Point mutations in a nanobody against bacterial ribosomal protein uL23

Target, large ribosomal subunit protein uL23: MSQQHELYRILRRPIVTEKSLRGTEKNNQYTFEVSVDASKQEIRAAVEKLFGVEVISVQTRNRLGKVRRLGRFEGRRSASKQAVVRLKEGQSLAILEQ

Starting nanobody (VHH): DVQLVESGGGLVQPGGSLRLSCAASGFAISTNNVGWFRQAPGKEREFIGAIIWRLGLVFYAISEKGRFTISRDNSKNTLYLQMNSLRPEDTAVYYCAKLGEGLVQNPENVEYWGQGTLVTVSS

Predicted structure:
Amino acid sequence: MSQQHELYRILRRPIVTEKSLRGTEKNNQYTFEVSVDASKQEIRAAVEKLFGVEVISVQTRNRLGKVRRLGRFEGRRSASKQAVVRLKEGQSLAILEQ
Amino acid sequence: DVQLVESGGGLVQPGGSLRLSCAASGFAISTNNVGWFRQAPGKEREFIGAIIWRLGLVFYAISEKGRFTISRDNSKNTLYLQMNSLRPEDTAVYYCAKLGEGLVQNPENVEYWGQGTLVTVSS
């Protein structure tokens, strides 16, 4: 039975904005940065395996990485993928306040 | 040597509040998944919630309108459970836990348990 590290390759960090917080308040939705290669099915499985919850829906959106200069280098930052995950009512996630 | 020592349990009236503390030693709370379980008389141990340190989140399996809040103080290496609007159904022994790998809700995946602190909610 698997190590949690594989789940964390898929689920990278929470995305907190006014829009995502409204989704949390209204629909129990949580927005994550996820692996760009992750499918909706893989994202659902990672959330369900890590937390043991029923995921109602997963929506994804890809974002193109920005072009950056750093001294004598020029390159594009990695693309990113966001997922909006709706959890079953009665369970929740909160940002760790520290 | 890993230890988890709970404190703060006791008798409280319905509607009251209580804050439980869990002093950890032998590992850093800041870089481990840690959480709270409870066991009511005659029932199986029930997961309340846990800090998922890699994601910077707290997951709550029991989140009835935010009555329970999990927090930590890394400088004191201490985990907290704030319980508000307590009901008689919250009467249980509350356990602090250092979680291992695997499903966070599964007590079989807990690496270390505290000894527990009794919370009684009664008039």

In the starting complex, binder CDR2 and the adjoining framework ran alongside target S92 to L96, paired through backbone hydrogen bonds. CDR2 side chains covered a largely hydrophobic target surface that included Y8, P14, F32, F51 and I95, while CDR3 met the helix end at target L50 and F51. Numbering is sequential along each chain and follows no antibody scheme.

All structures and binding outcomes here were predicted computationally, and none was measured. Each design added one binder mutation to the incumbent, the best design up to that point.

F59→H changed a CDR2 phenylalanine that lay against target F51, V53, Q91 and L93. Upon this mutation, the complex was predicted to form less readily, and the starting design remained the incumbent. Histidine stayed on target F51 and hydrogen-bonded to its backbone but left the other three residues. Hydrogen bonds from binder Y60, V104 and Q105 were also lost, suggesting that the new ring unsettled its neighbours.

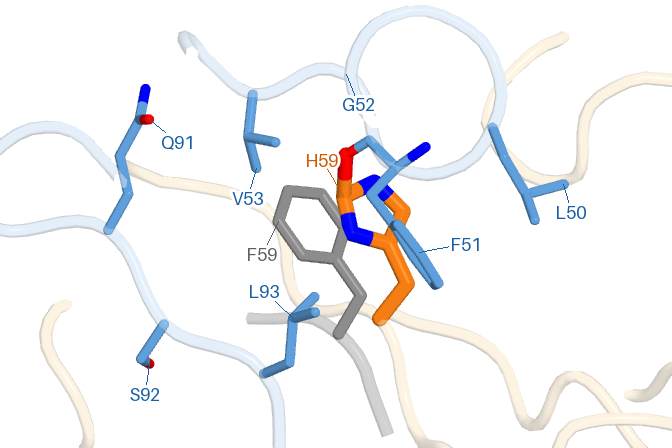
F59→H near target F51, V53, Q91 and L93, with the old side chain gray, the new one orange and target residues blue. These views use one predicted model apiece and draw its polar contacts as dashes; a bond that most other predictions lack is treated as absent in the text.

G56→F put a large ring on a CDR2 glycine whose backbone hydrogen-bonded to that of target L96. For predicted binding, the mutation was about neutral, and it was not kept. The bond survived and the ring gained no contact, so this position seemed to contribute through its main chain.

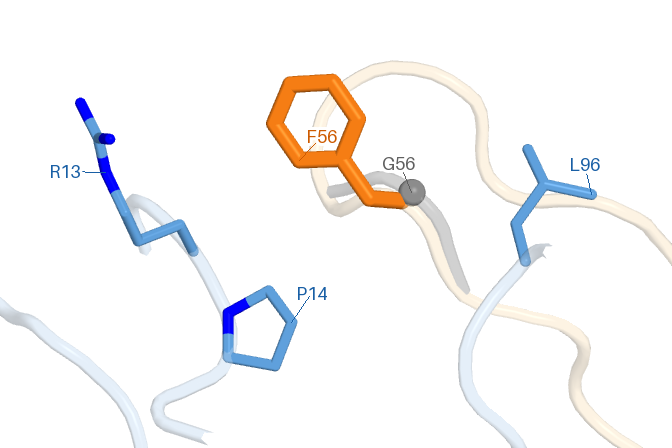
G56→F beside target R13, P14 and L96.

G100→A added a methyl group to a CDR3 glycine that only grazed target Q4. The variant was expected to bind less tightly than the incumbent and was dropped. Alanine made no lasting target contact, and the hydrogen bonds from binder G102 to target Q4 and binder Y60 to target S92 disappeared. The cost may have come indirectly, through loop shape.

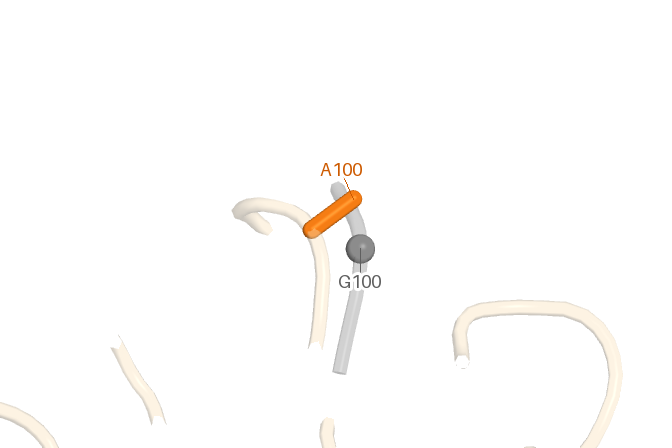
G100→A, with no target residue near enough to draw.

V104→I lengthened a CDR3 valine that touched target L50 and F51 and shared a backbone hydrogen bond with L50. The modelled complex formed about as readily, and valine stayed. Isoleucine retained only the contact with target F51, which suggested that the interactions with L50 were dispensable.

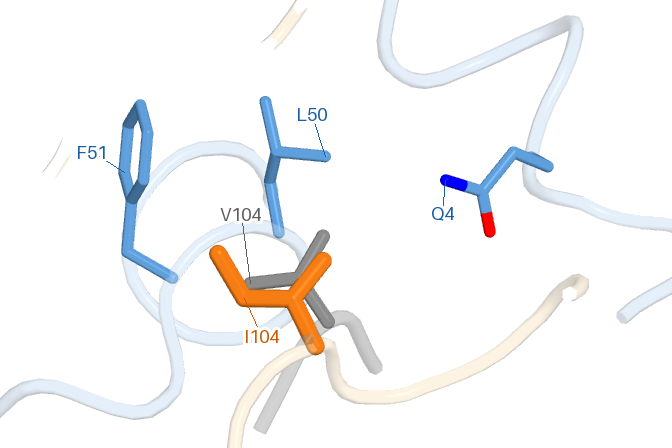
V104→I with target Q4, L50 and F51.

L57→W enlarged a CDR2 leucine seated among target P14, F32 and I95. The mutation was detrimental to computed binding and was set aside. Tryptophan kept those partners and reached target L93 and A94, while binder E101 gained a hydrogen bond to target Y8. However, binder I52 came away from target Y8, and binder G102 lost its bond to target Q4. Accommodating the bulky indole may have cost more elsewhere than it earned locally.

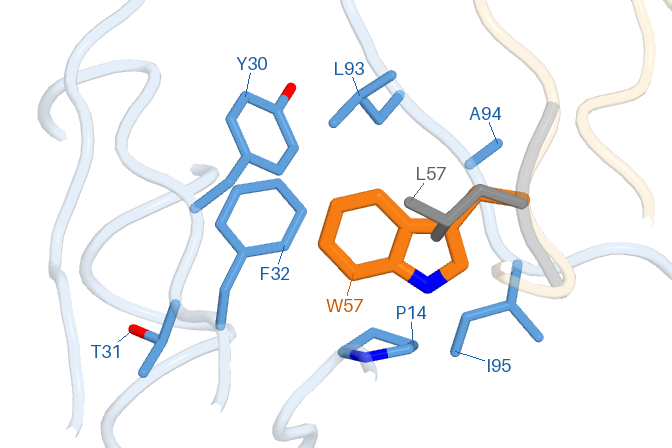
L57→W among target P14, F32, L93, A94 and I95.

L55→I moved the branch point of a CDR2 leucine that rested on target Y8 and L11. The variant was predicted to bind far less tightly than the incumbent and was discarded. It could not be placed reliably on the target, leaving no contacts to interpret. Since the two residues are equally large and both hydrophobic, shape was the likely issue.

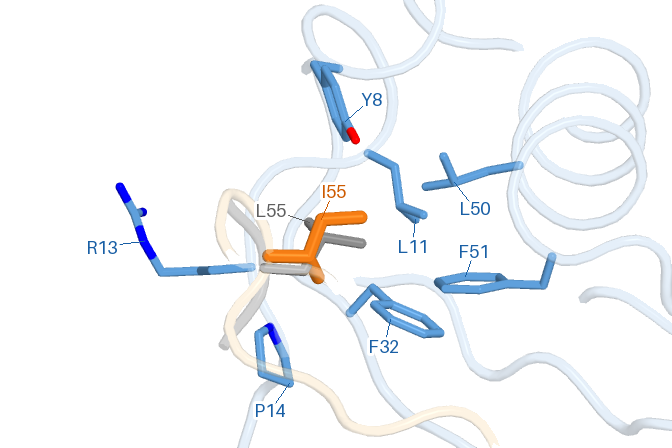
L55→I near target Y8, L11, P14 and F51.

L103→N placed a polar amide where a CDR3 leucine had leaned on target F51 and G52. Upon this change, the complex was predicted to form far more readily, and the design became the incumbent. Asparagine gave up that packing for a hydrogen bond between its backbone and that of target K49, and binder L57 picked up target L93. Helix ends often expose carbonyl groups, and a small polar residue may have let the loop approach them more comfortably.

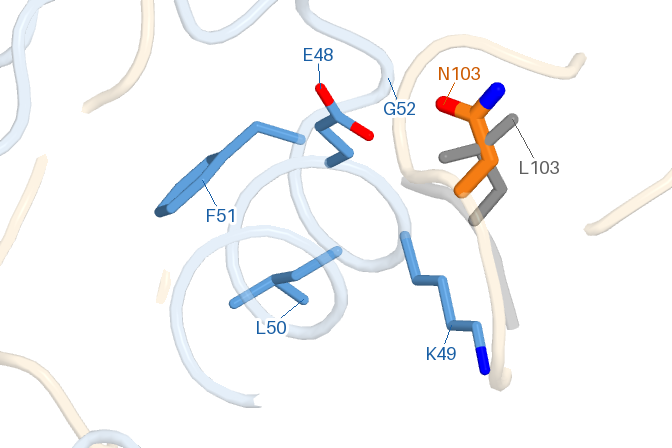
L103→N beside target K49, L50, F51 and G52.

N103→T replaced the new asparagine, whose backbone bonded to target K49. As far as predicted binding went, this was roughly neutral, so asparagine was retained. Threonine also hydrogen-bonded to the backbone of target K49, although binder L57 and V104 each lost some packing. Either small polar residue appeared to suit this helix end.

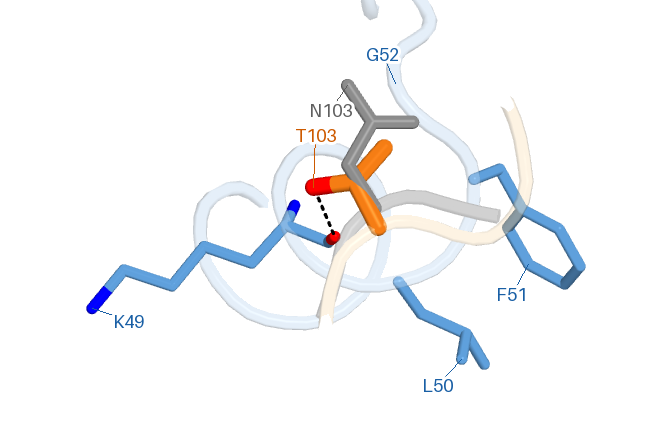
N103→T with target K49 through G52.

G100→E introduced an acid at the CDR3 glycine, which had no persistent target contact in the incumbent. The variant was expected to bind far less tightly and was rejected. Glutamate found no steady partner either. Binder E101 gained hydrogen bonds to target Q4 and Y8, while binder G102 and N33 lost theirs to those same residues. Together with the alanine result, this suggested that the loop needed glycine's flexibility or small size.

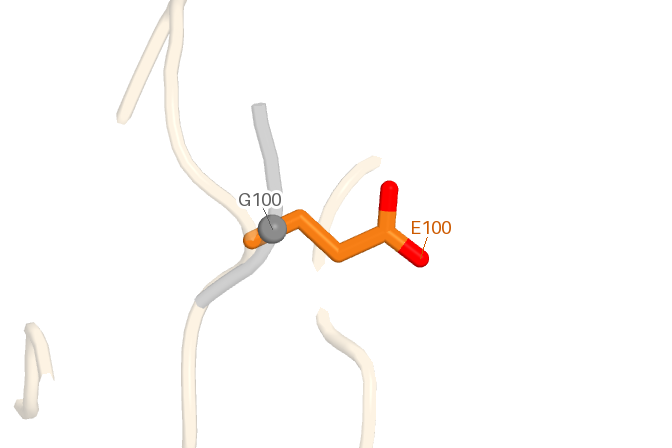
G100→E, with no target residue within drawing range.

L57→N put an amide in place of the CDR2 leucine, then in contact with target P14, F32, L93 and I95. The complex formed far less readily in the prediction, and leucine stayed. No dependable bound arrangement emerged. A plausible cause was the cost of burying a polar group among nonpolar target side chains.

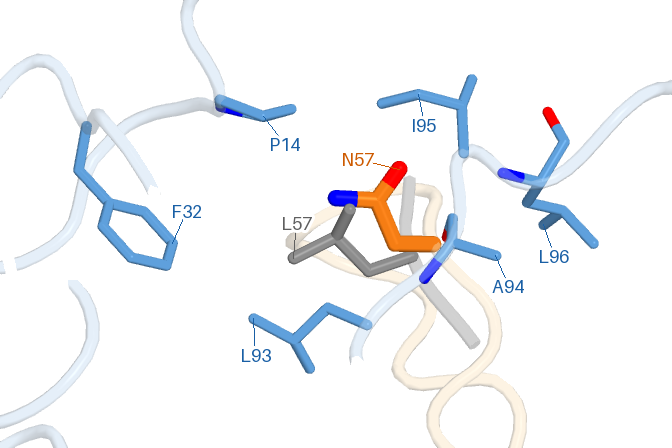
L57→N laid onto the earlier design's pose, near target P14, F32, L93 and I95.

F59→T shrank the CDR2 phenylalanine that spanned target F51, V53, Q91 and L93. The mutation was beneficial for predicted binding and joined L103→N in the incumbent. Threonine touched target F51 and hydrogen-bonded to its backbone. Binder L55 and L57 also closed onto target F51 and binder I52 reached target L50, although binder N33 and V104 lost hydrogen bonds.

Histidine had made much the same local contacts with the opposite outcome, so the new bond alone was no explanation. Threonine preserved the pairing of binder Y60 with target S92, perhaps because it was smaller, but the two mutations were also made on different incumbents.

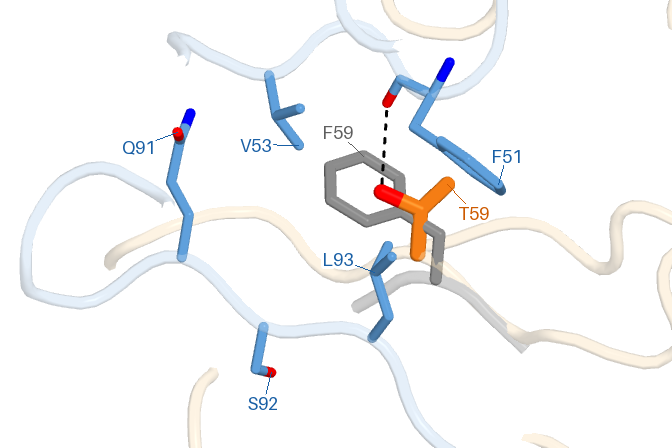
F59→T with target F51, V53, Q91, S92 and L93.

L57→Y brought a phenol ring to the CDR2 position where leucine now touched target P14, F32, F51 and I95. The variant was expected to bind about as well as the incumbent and was not adopted. Tyrosine added contacts with target L93 and A94, while binder Q105 lost its bond to the backbone of target F51. The patch seemed to accept a single ring without rewarding the extra coverage.

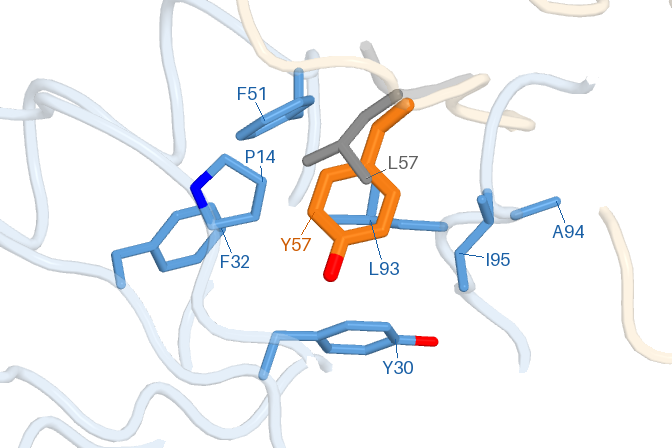
L57→Y among target P14, F32, F51, L93, A94 and I95.

V58→A trimmed a CDR2 valine that paired with the backbone of target A94 and lay against target L96. With this mutation, the modelled complex formed less readily, and the incumbent stood. The backbone bond remained and only the contact with target L96 was lost, pointing to a useful role for that hydrophobic packing.

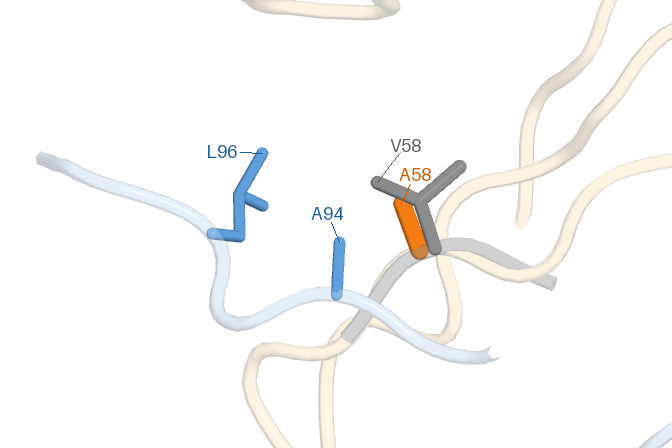
V58→A beside target A94 and L96.

L55→D put a charge at the CDR2 leucine, which by then nestled against target Y8, P14 and F51. The change was strongly detrimental to predicted binding and was not kept. As with isoleucine, the placement on the target was uncertain. Burying a carboxylate would probably be costly, and the two results together suggested a need for both leucine's shape and its nonpolar character.

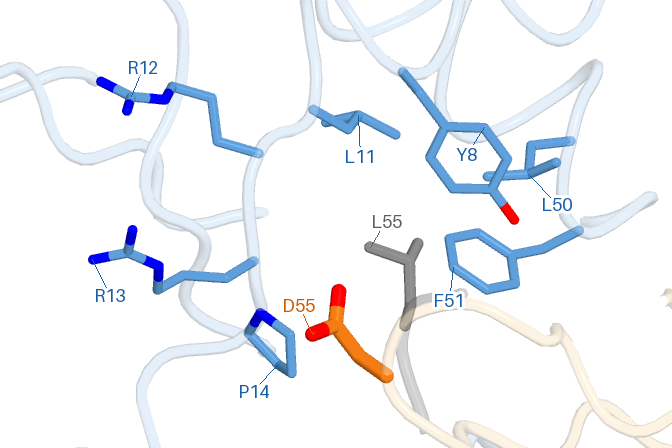
L55→D near target Y8, L11, P14 and F51.

E101→S shortened a CDR3 glutamate that hydrogen-bonded to target S2 and rested against target Q4. The variant was predicted to bind about as tightly as the incumbent, so glutamate remained. Serine merely brushed target Q4, implying that these contacts near the target's N terminus contributed little.

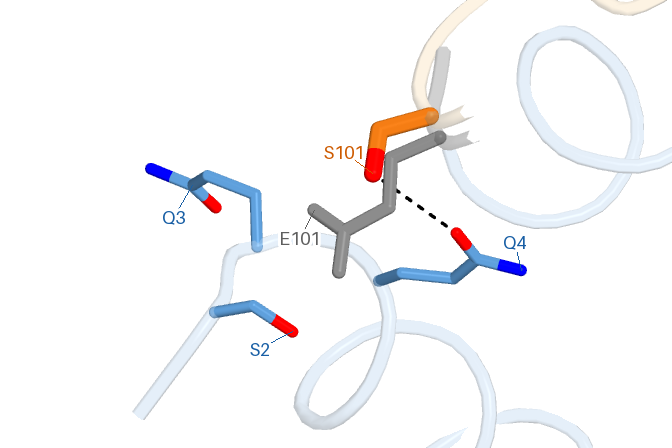
E101→S with target S2, Q3 and Q4.

G102→V added a branched side chain to a CDR3 glycine that had only glancing contact with target Q4 and K49. Upon this mutation, the complex was computed to form more readily, and the design became the incumbent. Valine settled against target K49, and the backbone bond from binder N103 to K49, which had lapsed along the way, returned. Binder I52, V104 and Q105 each gave up a contact. Packing against the lysine's aliphatic stem may have steadied the loop at the helix end.

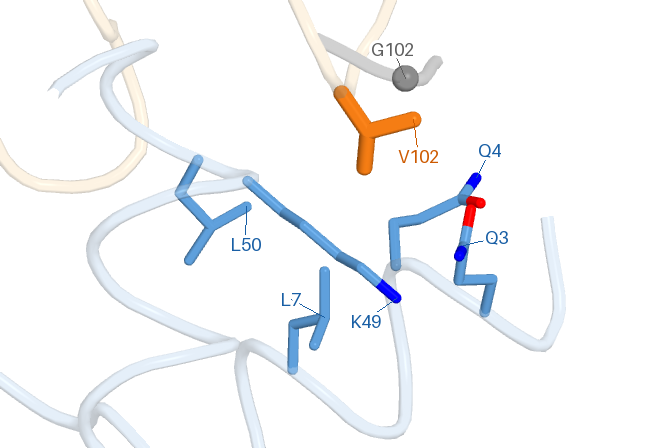
G102→V near target Q4, L7, K49 and L50.

R54→V replaced a CDR2 arginine that lay against target Y8. For predicted binding, the mutation was about neutral, and arginine stayed. Valine touched the same tyrosine, so the contact apparently required neither a positive charge nor a long side chain.

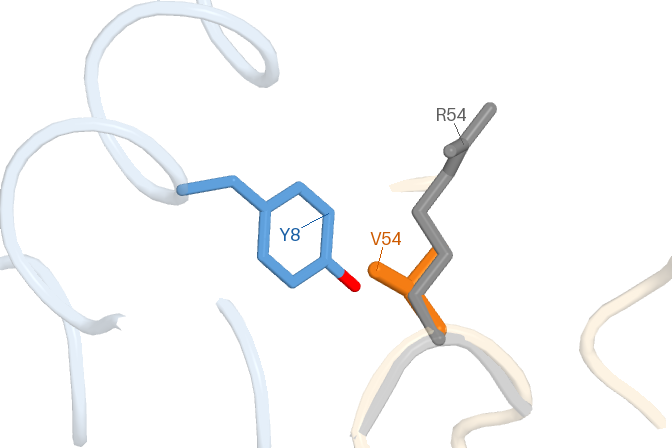
R54→V beside target Y8.

The best design overall was F59→T + G102→V + L103→N. It was predicted to bind far better than the starting nanobody, and its interface was modelled with confidence.

Final sequence: DVQLVESGGGLVQPGGSLRLSCAASGFAISTNNVGWFRQAPGKEREFIGAIIWRLGLVTYAISEKGRFTISRDNSKNTLYLQMNSLRPEDTAVYYCAKLGEVNVQNPENVEYWGQGTLVTVSS

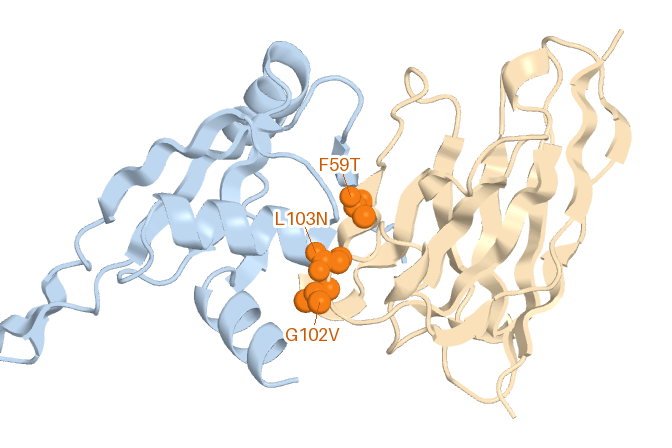
The whole final complex, with the target pale blue, the binder pale orange and the side chains of F59→T + G102→V + L103→N as orange spheres.

Taken together, the predictions favored a binder that paired its backbone at G56, V58 and Y60 with target L96, A94 and S92, and covered the neighbouring hydrophobic surface with well-fitted side chains. That meant leucine at binder position 55 against target Y8 and F51, leucine or tyrosine at 57 against target P14, F32 and I95, and valine at 58 against target L96. At the target's helix end, they favored threonine at binder 59 bonding to the backbone of target F51, valine at 102 against target K49, and asparagine or threonine at 103 bonding to that lysine's backbone.

Binder positions 54, 56, 101 and 104 each tolerated the one alternative tried, without gain. The predictions argued against isoleucine or aspartate at 55, asparagine or tryptophan at 57, alanine at 58 and histidine at 59. They also favored leaving binder G100 as glycine, even though it made almost no contact with the target.